# Fitting a two-helix minibinder to a peptidase domain

The target is a protein containing a peptidase S24/S26A/S26B/S26C domain. Its binding site spans several strands, the neighboring loops and a short stretch of helix.

Target sequence: MQNAIAINQPIKTSQMLFGSDNINDFGNRVQSCRMEGDSMQPTIEPCEVVAFVDCGGRALTSGIYVYTMDAFGRPCLFIKRIEPLADGSLKIISDNHHYETFTLNTDELKDIKIHGRVVASLAVRRFV

The binder has 63 residues, arranged as two helices joined by a loop.

Starting sequence: NKELIKLVKLLINNVKELIIELKKAIKEERPTLIELFSLLIDVSIEVIIEQIEYDNKQRKKQQ

Backbone model:
């Protein structure tokens, strides 16, 4: 077998973030969302499902986080490595080095909502 | 300090739900789910500790 992990539980929490009705491979038992794009390669591959836990809306330690930011009148979901800095800003890192690292200062942080700290990414293979 | 207590109670309730799911995964003999829920619980507890320590540090700075 491949390196895929199969989870046969409905995903309830992913609907809460963006109404993502197309993610049911983990069931209603796990807060999760699907990785869109390749910005976290090779750590998280496109189309993997990431599992995350509520982190009190704050990124207090270095790790991978799920957050949203309003763009063009719509909330956009991001999965990025975040490193908190001493001045209260957050360094946002894409593990795919084709994407640039940037920093969100304390004023810019007012425009984001941190949904959780990522604990795992899970490859889901469909045989249909 | 009521805001911290409210947050910690919410996070603890989330851990309780994860423990229920872990027990279910053990009964179902699903080792991948056992591993996943164990990891979710471990990190959730770390997060709770971080929230408490951060808020305590901020209060001591005001003294």
């Amino acid at each position: 077998m491949q390196n895929a992990i199969a989870i046969n539980q409905p995903i309830k929490t992913s609907q809460m973030l963006f109404g993502s009705d197309n993610i049911n491979d983990f069931g209603n038992r796990v807060q999760s969302c699907r990785m869109e794009g390749d910005s976290m390669q090779p750590t998280i591959e496109p189309c993997e499902v990431v599992a995350f836990v509520d982190c009190g809306g704050r990124a207090l330690t270095s790790g991978i986080y799920v957050y949203t930011m309003d763009a063009f009148g719509r909330p956009c979901l991001f999965i990025k490595r975040i490193e908190p800095l001493a001045d209260g800003s957050l360094k946002i890192i894409s593990d795919n080095h084709h994407y640039e690292t940037f920093t969100l200062n304390t004023d810019e942080l007012k425009d984001i909502k941190i949904h959780g700290r990522v604990v795992a990414s899970l490859a889901v293979r469909r045989f249909v | 300090n009521k805001e911290l207590i409210k947050l910690v109670k919410l996070l603890i309730n989330n851990v309780k739900e994860l423990i229920i799911e872990l027990k279910k995964a053990i009964k179902e003999e699903r080792p991948t789910l056992i591993e996943l829920f164990s990891l979710l619980i471990d990190v959730s507890i770390e997060v709770i500790i971080e929230q408490i320590e951060y808020d305590n540090k901020q209060r001591k700075k005001q003294q």

Every structure and outcome described here is computed, with nothing measured in a lab. Each variant is made from the best design so far, called the reference, and compared with it. Mutations are always in the binder, and they carry forward only when a variant becomes the reference.

## Helix 2 and the connecting loop

Changing Y to Q at position 54 gives a poorer predicted binder. In the reference, this helix 2 tyrosine lies against the target's R58 and L60. With glutamine, the model cannot place the binder reliably, perhaps because the broad ring helps anchor it.

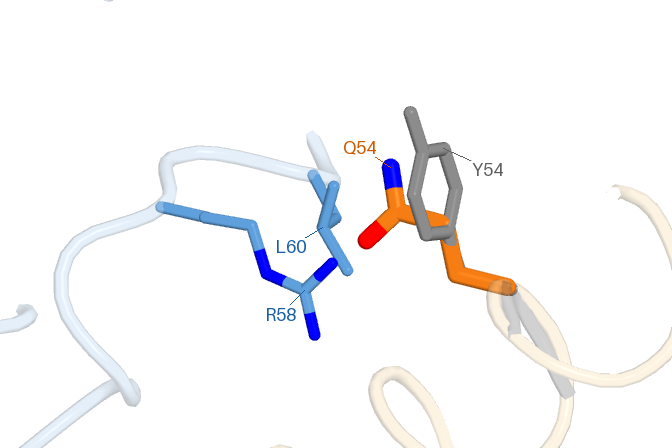
Y to Q at position 54, overlaid on the reference pose beside target R58 and L60, with the old side chain gray, the new one orange and target residues blue. These views use one predicted model apiece and draw its polar contacts as dashes; the discussion ignores those that don't recur across predictions.

With R to L at position 30, the design comes out behind in the prediction. This loop arginine has no lasting contact with the target, and the variant's placement is uncertain, so contacts do not explain the loss.

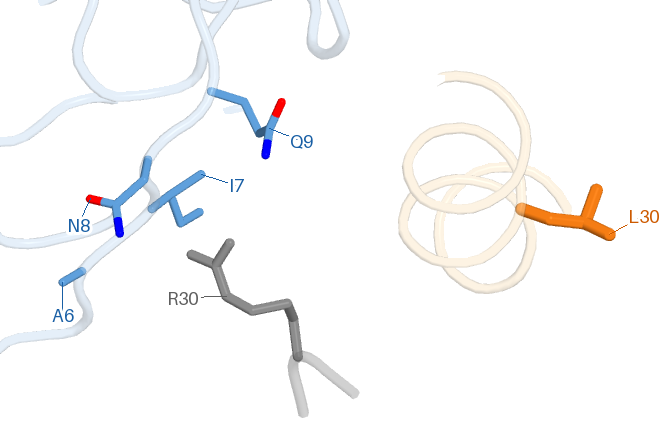
R to L at position 30, overlaid on the reference pose near target A6, I7, N8 and Q9.

L to W at position 36 makes the design less likely to bind, by the model. The helix 2 leucine only grazes the target's V30, A51 and A120. Tryptophan yields no dependable pose and may be too bulky for the space.

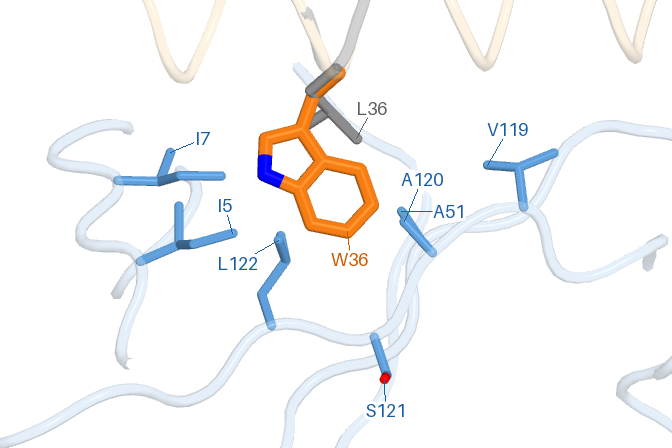
L to W at position 36, overlaid on the reference pose near target A51, V119 and A120.

Pairing L to D at position 33 with Q to N at position 51 produces a poorer predicted binder. On helix 2, L33 brushes the target's R29, while Q51 hydrogen bonds to target R58 and the backbone of C55. The shorter asparagine may not reach these partners, but the pose is unresolved and either mutation could be responsible.

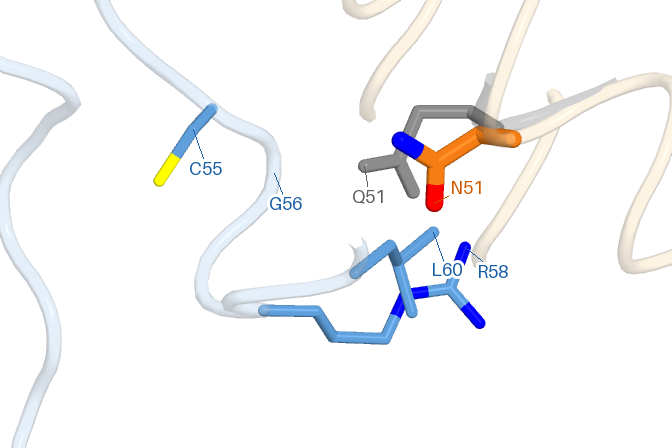
Q to N at position 51, overlaid on the reference pose near target C55, G56, R58 and L60.

R to A at position 30 comes out behind in the prediction. The binder has no clear placement, though the loop arginine had no steady target contact to lose. Since alanine and leucine both do worse, its charge or its effect on the loop may matter.

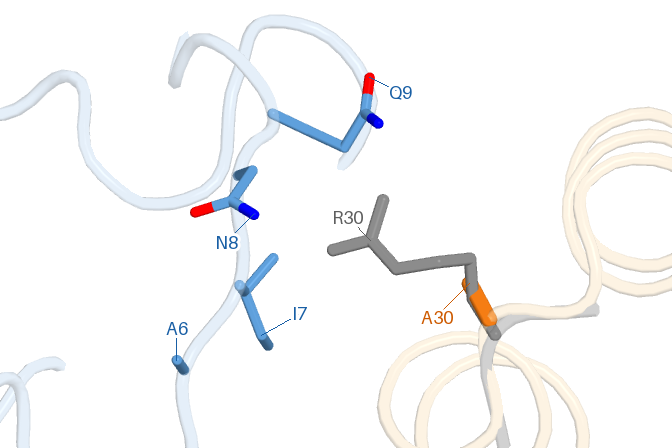
R to A at position 30, overlaid on the reference pose near target A6, I7, N8 and Q9.

A variant with R to H at position 30 and S to L at position 44 is less likely to bind, by the model. The helix 2 serine only skims the target's V53, and no trustworthy pose shows what leucine does there. Losing the loop arginine could account for the result by itself.

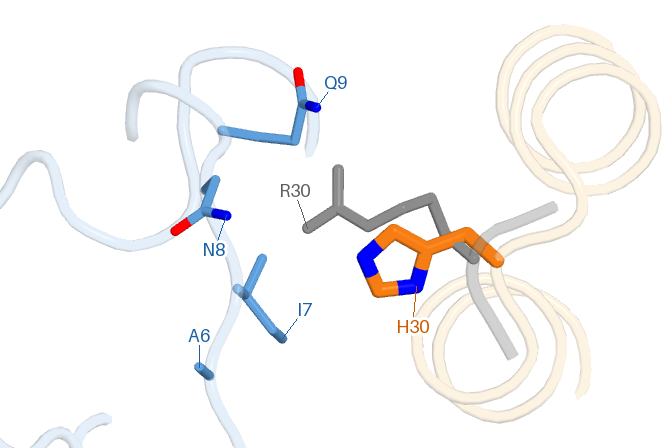
R to H at position 30, overlaid on the reference pose near target A6, I7, N8 and Q9.

## Around the target's R29, V53 and D54

Together, K to A at position 24 and E to P at position 28 make a poorer predicted binder. Both sit late in helix 1 beside the target's R29, where K24 packs despite its like charge and E28 forms a salt bridge. The new pose is uncertain, but losing the bridge and adding a helix-breaking proline may outweigh any relief from repulsion.

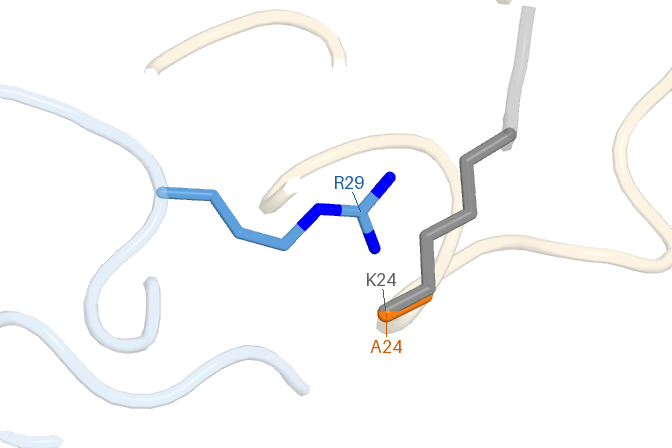
K to A at position 24, overlaid on the reference pose beside target R29.

With S to Q at position 44, the design comes out far ahead in the prediction. Where serine hardly reaches the target's V53, glutamine packs against it and hydrogen bonds to the backbone of target D54. The longer side chain seems to span the gap from helix 2 and bring its amide to a polar partner. This variant becomes the reference.

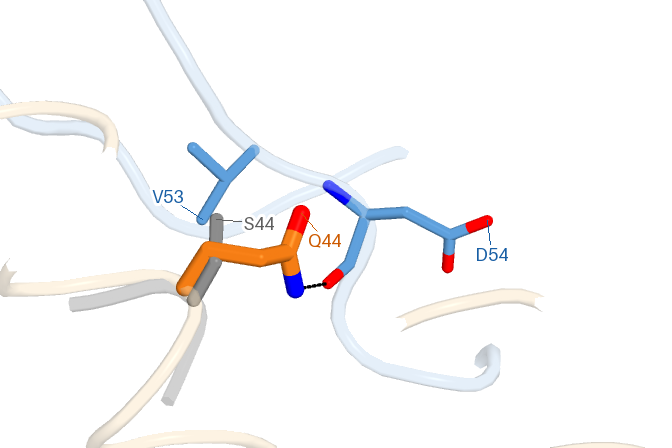
S to Q at position 44, with target V53 and D54.

Combining L to F at position 7 with F to G at position 37 gives a far poorer predicted binder. On helix 1, F7 keeps leucine's contact with target G56 and adds D54. On helix 2, G37 loses the ring's packing against target R29 and V30 and only grazes F26. Glycine also tends to destabilize helices, making it the likelier cause, though neither mutation is tested alone.

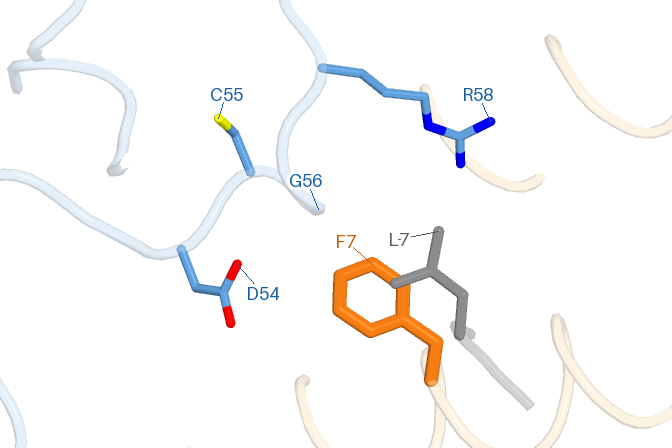
L to F at position 7, with target D54, C55, G56 and R58.

A to I at position 25 plus Q to I at position 51 leaves the design much less likely to bind, by the model. A25, on helix 1, lightly touches the target's R29, and the variant has no settled pose. Isoleucine's side chain cannot make glutamine's hydrogen bonds to target C55 and R58, although crowding at position 25 could also contribute.

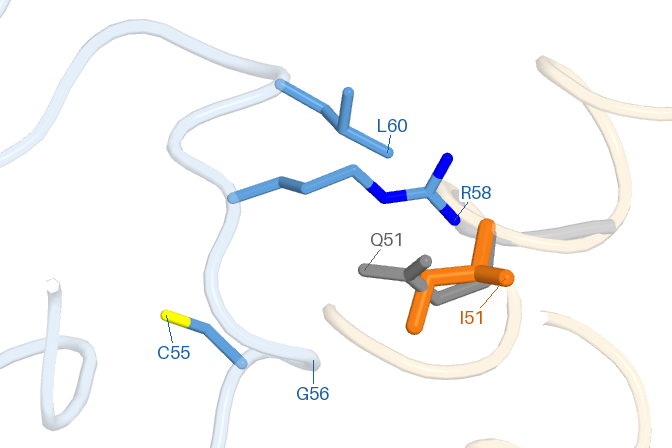
Q to I at position 51, overlaid on the reference pose near target C55, G56, R58 and L60.

L to K at position 10 and T to K at position 32 together make a better predicted binder. On helix 1, L10 scarcely meets the target's D54, whereas K10 forms a salt bridge with it. Position 32, on helix 2, has no steady contact before or after, so the bridge is the more plausible explanation, though it is not isolated. Both lysines join the reference.

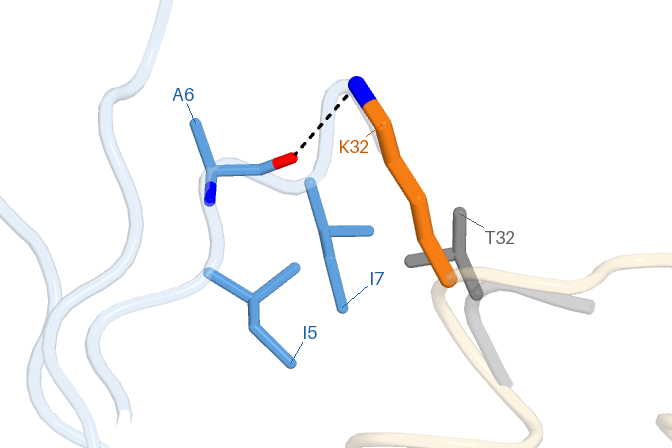
T to K at position 32, with target I5, A6 and I7.

## The target's valine patch and its charged rim

Three mutations, K to D at position 24, R to Y at position 30 and Q to F at position 44, put the design far behind in the prediction. In the reference, K24 only brushes target R29, while Q44 rests on target V53 and bonds to the backbone of D54. Phenylalanine cannot make that bond, and the loop arginine is gone too. No reliable pose emerges, and the effects cannot be separated.

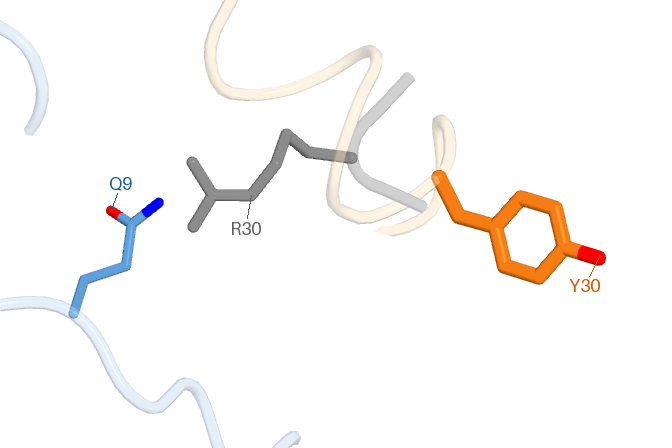
R to Y at position 30, overlaid on the reference pose near target Q9.

Changing E to R at position 35, L to R at position 36 and L to D at position 40 gives a much poorer predicted binder. Of these helix 2 residues, E35 and L36 make little or no contact, but L40 nestles against the target's V30, V53 and V119. Burying a charge among valines is costly, which may be why the model finds no convincing placement.

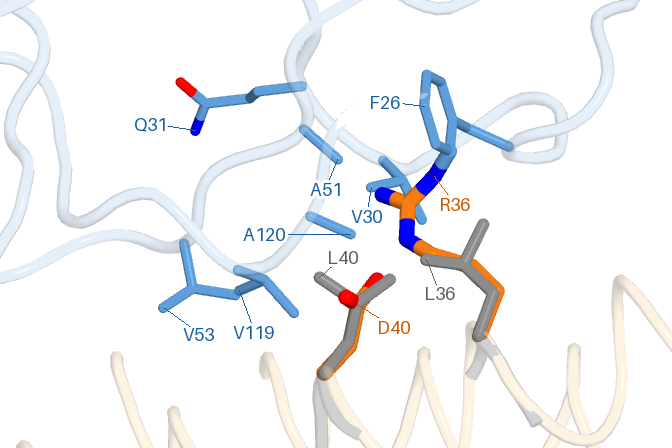
L to R at position 36 and L to D at position 40, with target F26, V30, A51, V53, V119 and A120.

After Y to V at position 54, the design is less likely to bind, by the model. Valine still packs against the target's L60 but loses R58, suggesting that a small hydrophobic side chain does only part of tyrosine's job.

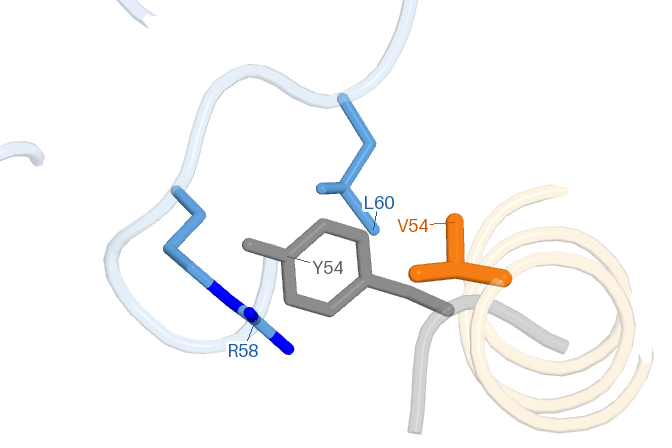
Y to V at position 54, with target R58 and L60.

A variant carrying L to Y at position 18, L to M at position 40 and Q to H at position 51 comes out ahead in the prediction. On helix 1, Y18 reaches the target's V53, where leucine had no steady contact. M40 keeps target V30 and V53 but gives up V119. H51 preserves the bond to the target's C55 backbone and trades the bond to R58 for packing against G56, R58 and L60.

Nearby, the binder's E50 gains contact with target L60, and its Y54 gains a hydrogen bond to target R58. The broader packing may explain the gain, though no single mutation can be credited. All three enter the reference.

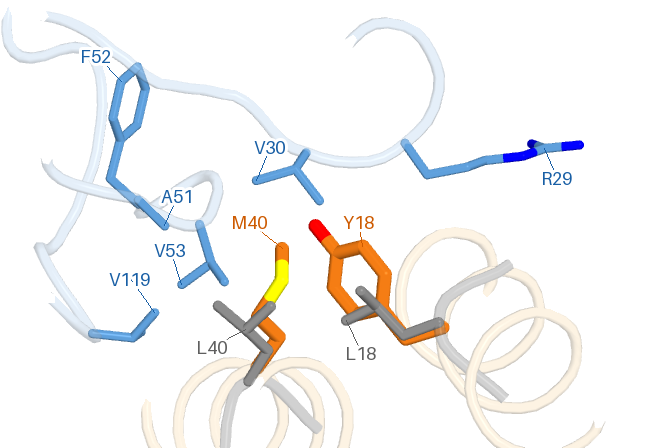
L to M at position 40 and L to Y at position 18, with target R29, V30, V53 and V119.

F to D at position 37 with E to K at position 46 yields a poorer predicted binder. On helix 2, F37 packs against target V30, whereas aspartate only skims it and R29. K46 loses glutamate's salt bridge to target R117. A new contact between the binder's Y18 and target V30 apparently does not compensate.

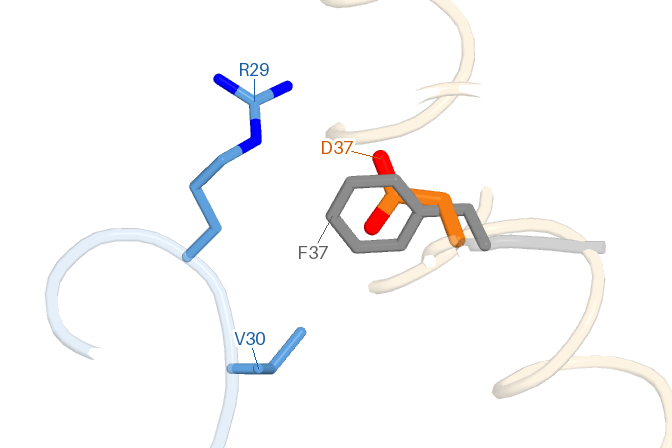
F to D at position 37, with target R29 and V30.

With M to L at position 40, E to K at position 46 and Y to E at position 54, the design comes out about level in the prediction. L40 regains target V119, and E54 forms a salt bridge with target R58 while still touching L60. Meanwhile, the bridge to target R117 disappears, as does the packing of binder L36 against target F26. Gains and losses may cancel, or each may be small. The reference stays as it is.

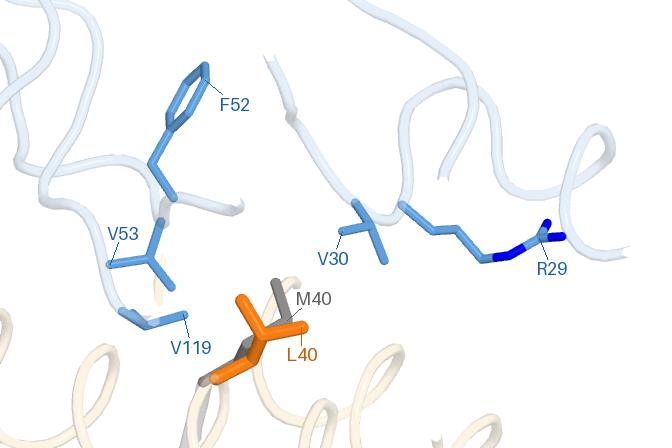
M to L at position 40, with target V30, V53 and V119.

## The whole interface

The best design overall carries Q44, the pair K10 and K32, and the trio Y18, M40 and H51. It is a far better predicted binder than the start, and its interface is modelled with confidence.

Final sequence: NKELIKLVKKLINNVKEYIIELKKAIKEERPKLIELFSLMIDVQIEVIIEHIEYDNKQRKKQQ

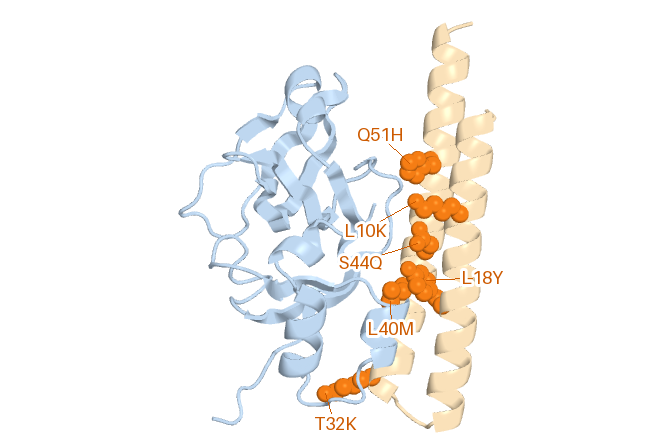
The final complex, with the target pale blue, the binder pale orange and side chains that differ from the start as orange spheres.

The predictions favor a hydrophobic face on helix 2: F37, methionine or leucine at position 40, and V43 cover the target's V30, V53 and V119, with Y18 joining from helix 1. Beside that face, they favor side chains that hydrogen bond to the target's backbone. Glutamine at position 44, reaching target D54, is the clearest case, and glutamine or histidine at position 51 does the same for target C55.

At the rim, the favored designs pair K10 with target D54, E17 and E21 with target R29, and E46 and E50 with target R117. Position 54 appears to need a side chain that engages both R58 and L60 on the target, as tyrosine and glutamate do.

The predictions argue against tryptophan at position 36 and against replacing the binder's R30, despite its lack of steady contacts. On the less direct evidence of combined mutations, they also discourage aspartate or glycine in the hydrophobic face, proline late in helix 1, and purely hydrophobic side chains at positions 44 and 51.